Side-chain changes in a minibinder against a DUF402 domain-containing protein

The target was a DUF402 domain-containing protein from unclassified Bacillota.

Target sequence: MNAIRLMGFKADGQAHRLWQRLYLGEEDDEKYVFFSLYPSITETNGRRWSNSEPTIYYCSKKHFYNIIVMFRDMGSIAYYVNIATPTMPLEKENEYGFIDLDLDVKLTEDKKIKILDQDEFEKNGEKYNYSEKLKKVSQDSVKVICEMIKENHPYFSDDYNRNKLNKYMESYRNVLGNKNI

Starting binder: MSERELRREAEKLREKLRAKLREFFENFDDDDDDSFAALFSLLSLASKGFRLRYYLRRRDRFRRRRRR

Backbone model:
Amino acid sequence: MNAIRLMGFKADGQAHRLWQRLYLGEEDDEKYVFFSLYPSITETNGRRWSNSEPTIYYCSKKHFYNIIVMFRDMGSIAYYVNIATPTMPLEKENEYGFIDLDLDVKLTEDKKIKILDQDEFEKNGEKYNYSEKLKKVSQDSVKVICEMIKENHPYFSDDYNRNKLNKYMESYRNVLGNKNI
Amino acid sequence: MSERELRREAEKLREKLRAKLREFFENFDDDDDDSFAALFSLLSLASKGFRLRYYLRRRDRFRRRRRR
Repeated sequence: MNAIRLMGFKADGQAHRLWQRLYLGEEDDEKYVFFSLYPSITETNGRRWSNSEPTIYYCSKKHFYNIIVMFRDMGSIAYYVNIATPTMPLEKENEYGFIDLDLDVKLTEDKKIKILDQDEFEKNGEKYNYSEKLKKVSQDSVKVICEMIKENHPYFSDDYNRNKLNKYMESYRNVLGNKNI
Repeated sequence: MSERELRREAEKLREKLRAKLREFFENFDDDDDDSFAALFSLLSLASKGFRLRYYLRRRDRFRRRRRR
């Protein structure tokens, strides 16, 4: 498995976040699914690290969101959703990117839904003259995410994601040449 | 290429990226394949700009380090 980098850009074109030490778990026509045992997160100025929490990244090729599954130390799971353009491969090998569209949805360990950064979305919508279609798809994507959560979509299921992580970890160990002594 | 030339190139890329982002945001239509082609072009340009700016920032931090 080749390590990949995932880049989130803000509306001003600056890289907001760089996720490193990710690996491709699966891919189909609809999505990339990345995972990491020890993700590294770098801000533009070289600050802000995530350290030892495993993660899964559901990066849609078509929808205006990506979903980050965060496995906490005590076995609880939190979910963070970027409202963002679809994820696309970049020019450099093993790099993927998207443009963050300001809005975020968080599903906490205690299963509360929080919608974040509405003020930033309105501010940037005026500053950059977001088209009506862009505003609509962004706001509709928040609603779609909330519906997926309420209906127990697999991407927001703790057990589904635990099983998914375990499968990816097994595949990762086997690919690294699990030669017996 | 000199470091001064690299900084000028980084600024040119930033200005080009800002213009293309503005055009993308103003004209986005999810039924339009041209919108998604523009997105790919934008992300490619943003990645190039990031790599150049990241390189220059490392050089700045390295140069500002002092011996005690």

None of these binders was made or assayed, so every structure and every effect on binding is a prediction.

The first mutant combined D29→W in the binder's loop with F36→N and L43→V in its second helix, and it underperformed the starting design in silico. W29 still lay against target K133 but could not form the aspartate's salt bridge. F36 had rested on target F64 and M88, whereas N36 only grazed M88. The shorter V43 kept target M88 and G97 and gained L90, but lost F9, F98 and I99. The binder also shifted. Lost charge pairing and reduced hydrophobic cover probably contributed, and the starting design remained the template.

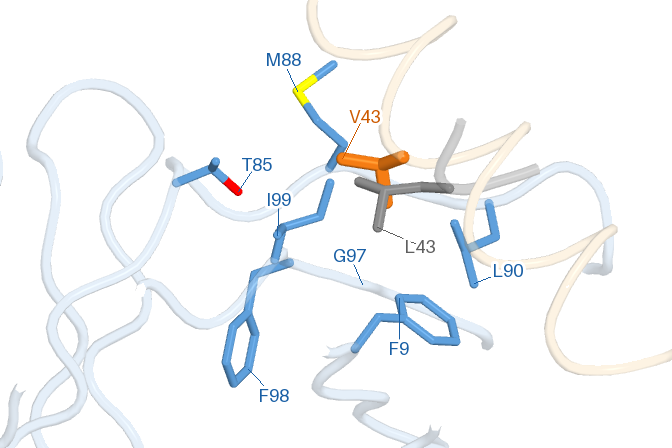
Binder change L43→V near target F9, M88, L90, G97, F98 and I99, with the old side chain gray, the new one orange and the target's residues blue. The close-ups each come from a single predicted structure, whose polar contacts are dashed; the text counts only contacts that most of the models share.

R51→H, in the second helix, was predicted to boost binding. The arginine had lain along target K92 and formed a salt bridge with target E95. Histidine kept the K92 contact and hydrogen-bonded to E95, while binder S47 gained packing against target L90. A compact, mostly neutral ring may suit this spot because it can engage the glutamate without placing a positive charge beside the lysine. This mutant became the template.

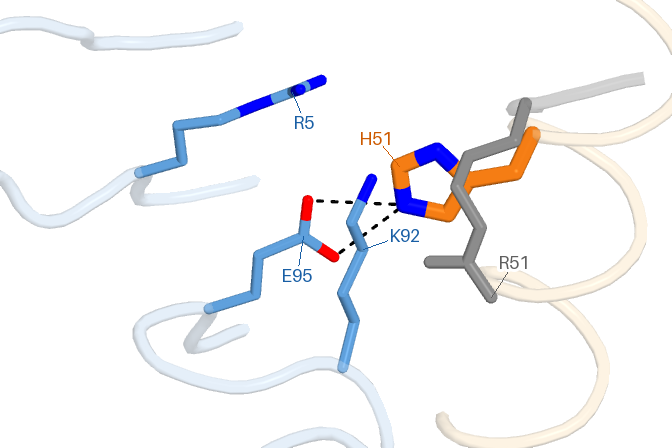
Binder change R51→H with target R5, K92 and E95.

With S44→I and F50→Y, both in the second helix, the next mutant outperformed the template in silico. Serine had touched and hydrogen-bonded to target E91. Isoleucine gave up that bond but packed against both E91 and L90, a plausible gain in nonpolar contact. Y50 sat on target M7 and A15 just as the phenylalanine had, with no evident new role for its hydroxyl. Neither change could be credited alone, and both entered the template.

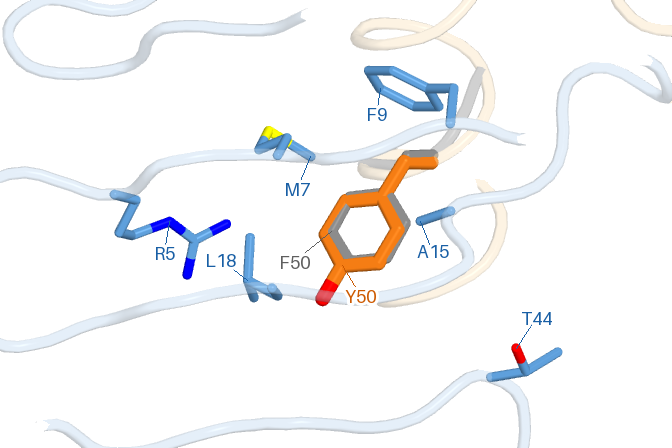
Binder change F50→Y with target R5, M7, F9, A15, L18 and T44.

E26→Q, in the first helix, was predicted to diminish binding sharply. The glutamate had leaned on target N129, but glutamine found no lasting partner. Binder F25 also lost target Y128, and binder H51 lost target K92. Since the two side chains are nearly the same shape, the negative charge may have mattered, although the contacts did not explain so large an effect. E26 was retained.

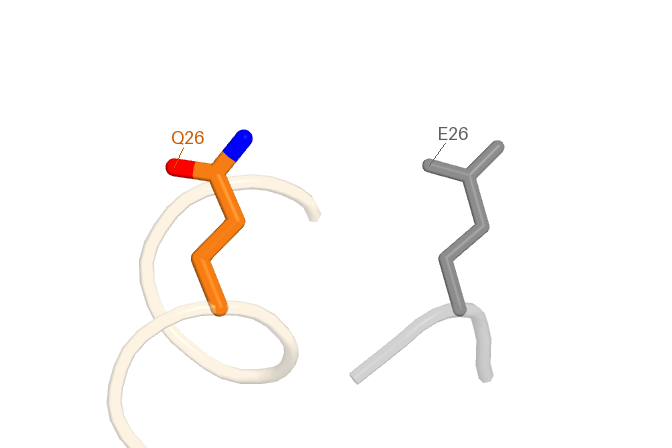
Binder change E26→Q, with the old binder overlaid on the new pose and no target residue near enough to be drawn.

A mutant carrying F25→Y in the first helix, F28→Y in the loop and I44→N underperformed the template by a wide margin in silico. F25 had nestled among target A11, I99, Y128, Y130 and L134, and F28 against F64 and L134, while both backbones hydrogen-bonded to target S131. The mutant docked differently. Y25 now touched target K92 and bonded to E95, Y28 only brushed R5 and K92, and N44 left L90 and E91 for Q14 and A15, bonding to the A15 backbone. Leaving the aromatic site probably caused the loss, but no single change could be blamed. The template stood.

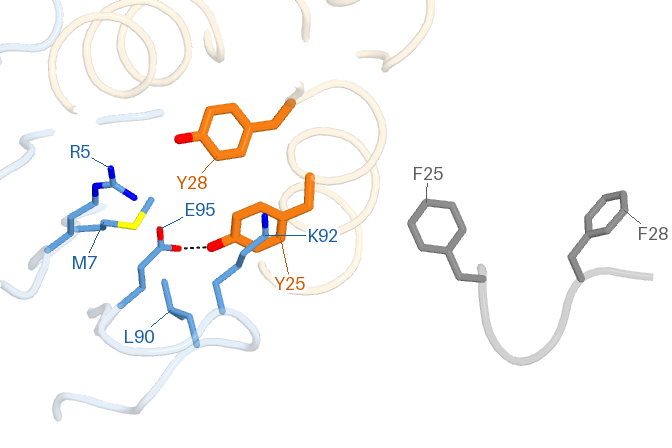
Binder changes F25→Y and F28→Y near target R5, M7, L90, K92 and E95, with the old binder overlaid on the new pose.

Pairing F25→Y with E26→Q was predicted to diminish binding greatly. The binder again took another pose, with Y25 against target K92 and hydrogen-bonded to E95, away from the site the phenylalanine had filled. Q26 had no stable contact to replace the one with target N129. Because E26→Q had been costly alone, this result said little about the tyrosine itself. Neither change was kept.

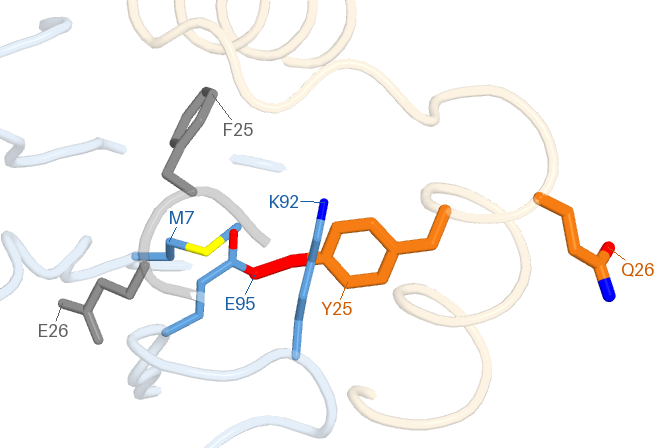
Binder changes F25→Y and E26→Q near target M7, K92 and E95, with the old binder overlaid on the new pose.

Y50→I together with H51→W, on adjacent second-helix positions, underperformed badly in silico. Isoleucine held target A15 but no longer reached M7. Tryptophan preserved the hydrogen bond to target E95 and packed on R5, M7 and E95, giving up K92, while binder S47 lost target L90. The larger ring apparently could not make up for the contacts surrendered, and the template kept Y50 and H51.

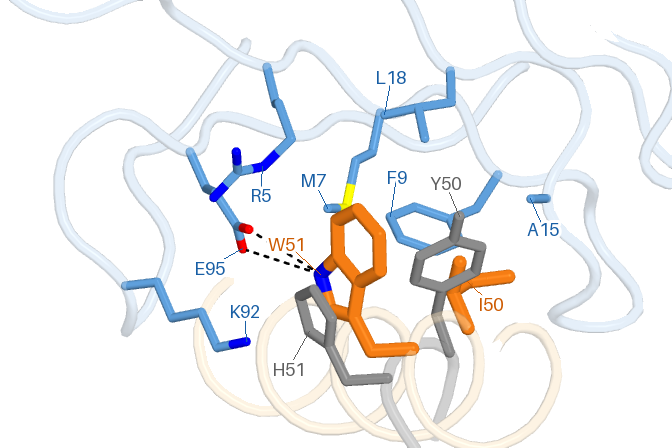
Binder changes Y50→I and H51→W with target R5, M7, F9, A15, L18, K92 and E95.

For F25→Y with F28→W, the prediction was steeply diminished binding. The binder moved, placing Y25 against target K92 and E95, while W28 abandoned target F64, L134 and S131 and scarcely reached K92. The salt bridge from binder D31 to target K133 disappeared, as did the packing of binder F36 on target F64 and binder L39 on target I99. An indole may have been too bulky for the loop's site, though it was not examined alone. The template was unchanged.

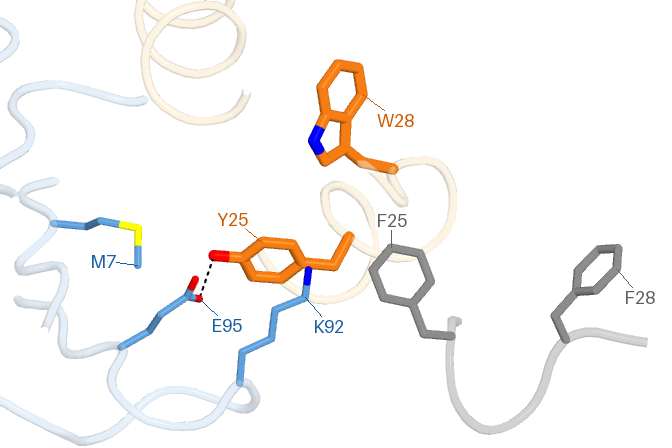
Binder changes F25→Y and F28→W near target M7, K92 and E95, with the old binder overlaid on the new pose.

The mutant with F24→W in the first helix and K48→Q in the second heavily underperformed the template in silico. F24 had rested on target T85, and K48 had formed a salt bridge with target E91. The mutant could not be placed reliably on the target, so its contacts were unknown. Crowding near T85, loss of the charge pair, or both could have been responsible. It was set aside.

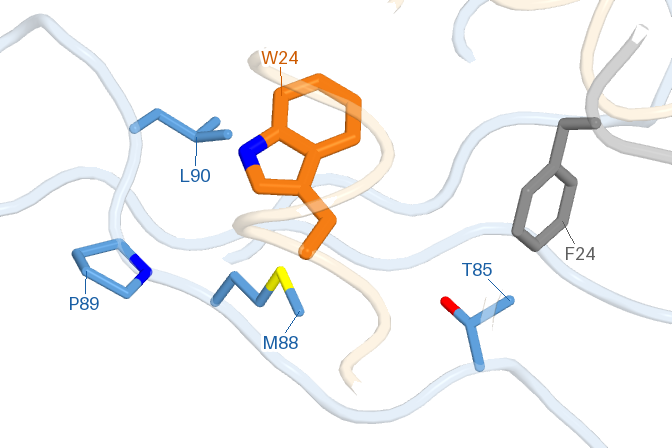
Binder change F24→W near target T85, M88, P89 and L90, with the mutant overlaid on the template's pose.

Combining F25→Y, F28→Y and K48→R left predicted binding essentially unchanged. This time both rings stayed in their sites and kept their backbone bonds to target S131. Y25 lost target I99 but hydrogen-bonded to the backbone of A11. Y28 added target K133 and V137 to F64 and L134, and R48 preserved the salt bridge with target E91. Elsewhere, binder F36 lost target F64 and binder L39 lost target I99, perhaps offsetting the gains. Tyrosine could therefore fit at both positions, but the template was not replaced.

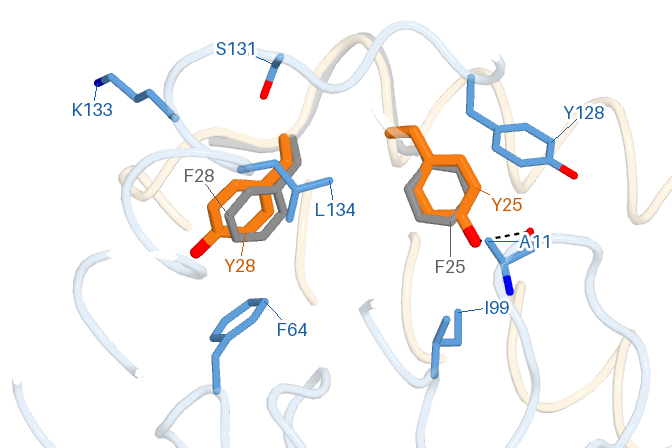
Binder changes F25→Y and F28→Y with target A11, F64, I99, Y128, S131, K133 and L134.

F28→L in the loop, with H51→D in the second helix, was predicted to diminish binding severely. No dependable pose emerged. Leucine removed the ring that had covered target F64 and L134, and aspartate put a negative charge where histidine had bonded to target E95. Poorer packing and repulsion from the glutamate were both plausible causes. Neither change was carried forward.

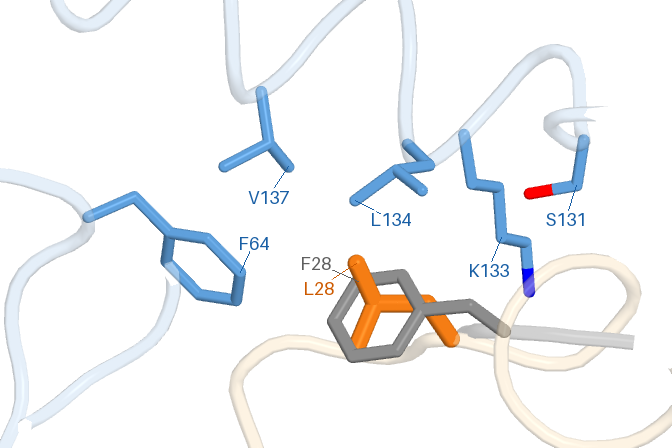
Binder change F28→L with target F64, S131, K133, L134 and V137.

On its own, F25→S underperformed the template markedly in silico. The first-helix backbone still bonded to target S131, and serine still touched Y128 and Y130, but contact with A11, I99 and L134 was gone. The small side chain presumably left a hydrophobic hollow unfilled, which suggested that the backbone bond could not substitute for a ring. The template kept F25.

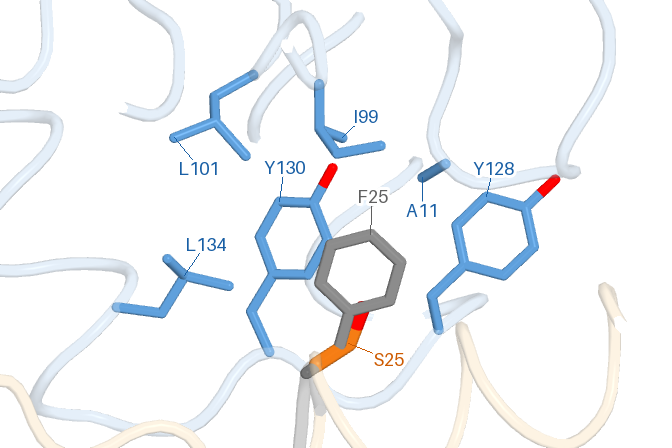
Binder change F25→S with target A11, I99, L101, Y128, Y130 and L134.

Much diminished binding was predicted for the second-helix changes F36→L, Y50→S and H51→Y. L36 lost the phenylalanine's contact with target F64 and only skimmed M88. S50 made glancing contact with target M7, F9 and A15, where tyrosine had packed on M7 and A15. Y51 reproduced the histidine's interactions with target K92 and E95, so the missing rings at 36 and 50 were the likelier cause. The template stayed as it was.

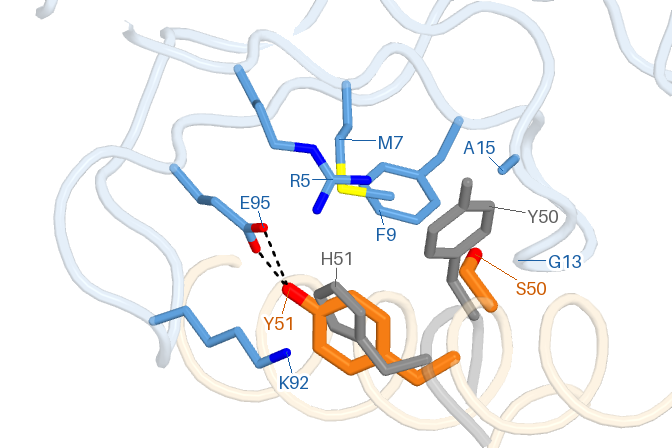
Binder changes Y50→S and H51→Y with target R5, M7, F9, G13, A15, K92 and E95.

The single change L39→F, in the second helix, greatly underperformed in silico. Leucine had fitted among target T85, M88 and I99, whereas the mutant yielded no trustworthy pose. Both side chains are hydrophobic, so the difficulty was probably shape, with a rigid ring too large for the space. L39 remained.

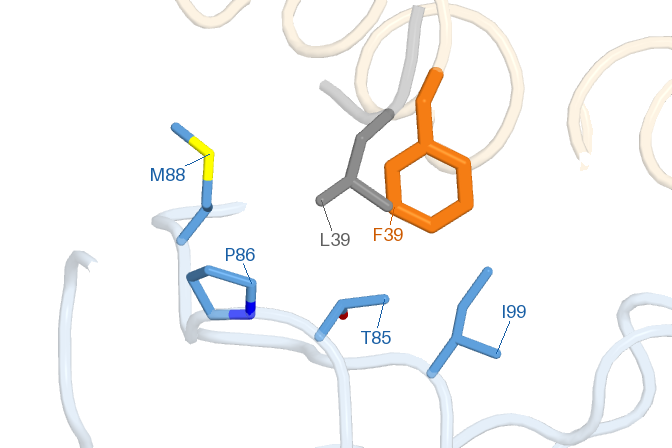
Binder change L39→F with target T85, P86, M88 and I99.

F28→D was predicted to diminish binding drastically. The loop phenylalanine had covered target F64 and L134 while its backbone bonded to S131, and with aspartate the binder's position became uncertain. A small charged group is a poor match for that nonpolar surface, and nearby target K133 apparently offered no rescue. The template retained F28.

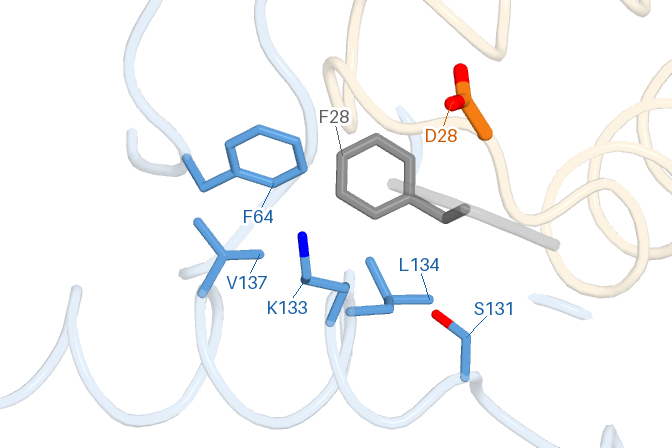
Binder change F28→D near target F64, S131, K133, L134 and V137, with the mutant overlaid on the template's pose.

A mutant bearing F25→Y in the first helix with F40→K and I44→N in the second outperformed the template in silico. Y25 kept target A11, Y128, Y130, L134 and the S131 bond, trading I99 for a hydrogen bond to the A11 backbone. K40 lay on target M88 as phenylalanine had, and also bonded to the P89 backbone. N44 kept the isoleucine's packing on target L90 and E91 and bonded to the E91 backbone. Binder F36 gained target M88, while binder S47 lost target L90 and binder K48 lost its salt bridge to target E91. Adding backbone hydrogen bonds while preserving most packing probably explained the gain, though the changes could not be separated. All were adopted.

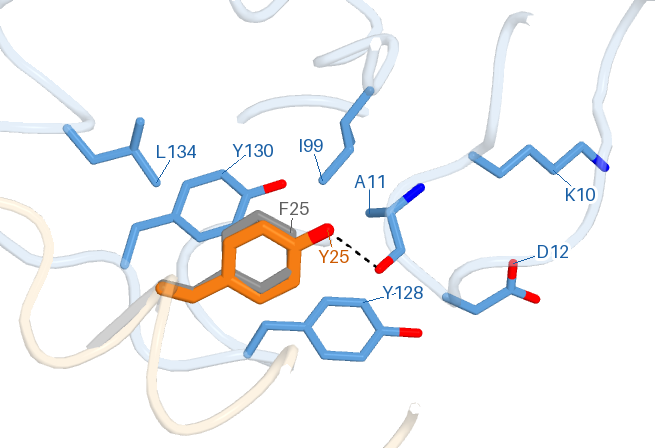
Binder change F25→Y with target K10, A11, D12, I99, Y128, Y130 and L134.

That mutant was the best design overall. It carried F25→Y, F40→K, S44→N (by way of isoleucine), F50→Y and R51→H, and it far outperformed the starting design in silico, with a confidently modelled interface.

Final binder: MSERELRREAEKLREKLRAKLREFYENFDDDDDDSFAALKSLLNLASKGYHLRYYLRRRDRFRRRRRR

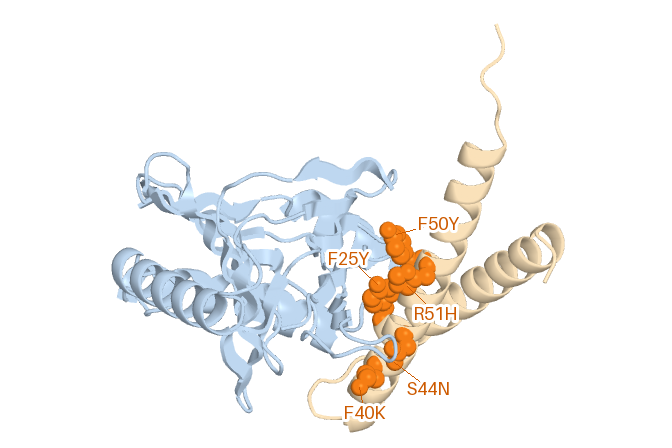
The whole final complex, with the target pale blue, the binder pale orange and the side chains that differ from the start as orange spheres.

The predictions favored a binder with six-membered aromatic rings at 25 and 28, packed around target Y128, Y130, L134 and F64, with their backbones bonded to S131. Tyrosine at 25 could also reach the target A11 backbone, but it accompanied a displaced pose in several combinations. Nearby, the preferred designs kept binder E26 beside target N129, and binder D29 and D31 paired with target K133. Along the second helix they kept phenylalanine at 36 and leucines at 39 and 43 over the hydrophobic surface around target M88, with an aromatic ring at 50 on target M7 and A15. Histidine at 51 suited target K92 and E95, and the best combination used lysine at 40 and asparagine at 44 to both pack and bond to the target backbone.

The clearest things to avoid, each predicted to be costly alone, were serine at 25, glutamine at 26, aspartate at 28 and phenylalanine at 39. Smaller side chains at 36, 43 and 50, tryptophan at 24, 28, 29 or 51, and aspartate at 51 were disfavored only in combinations, so those cautions were less certain.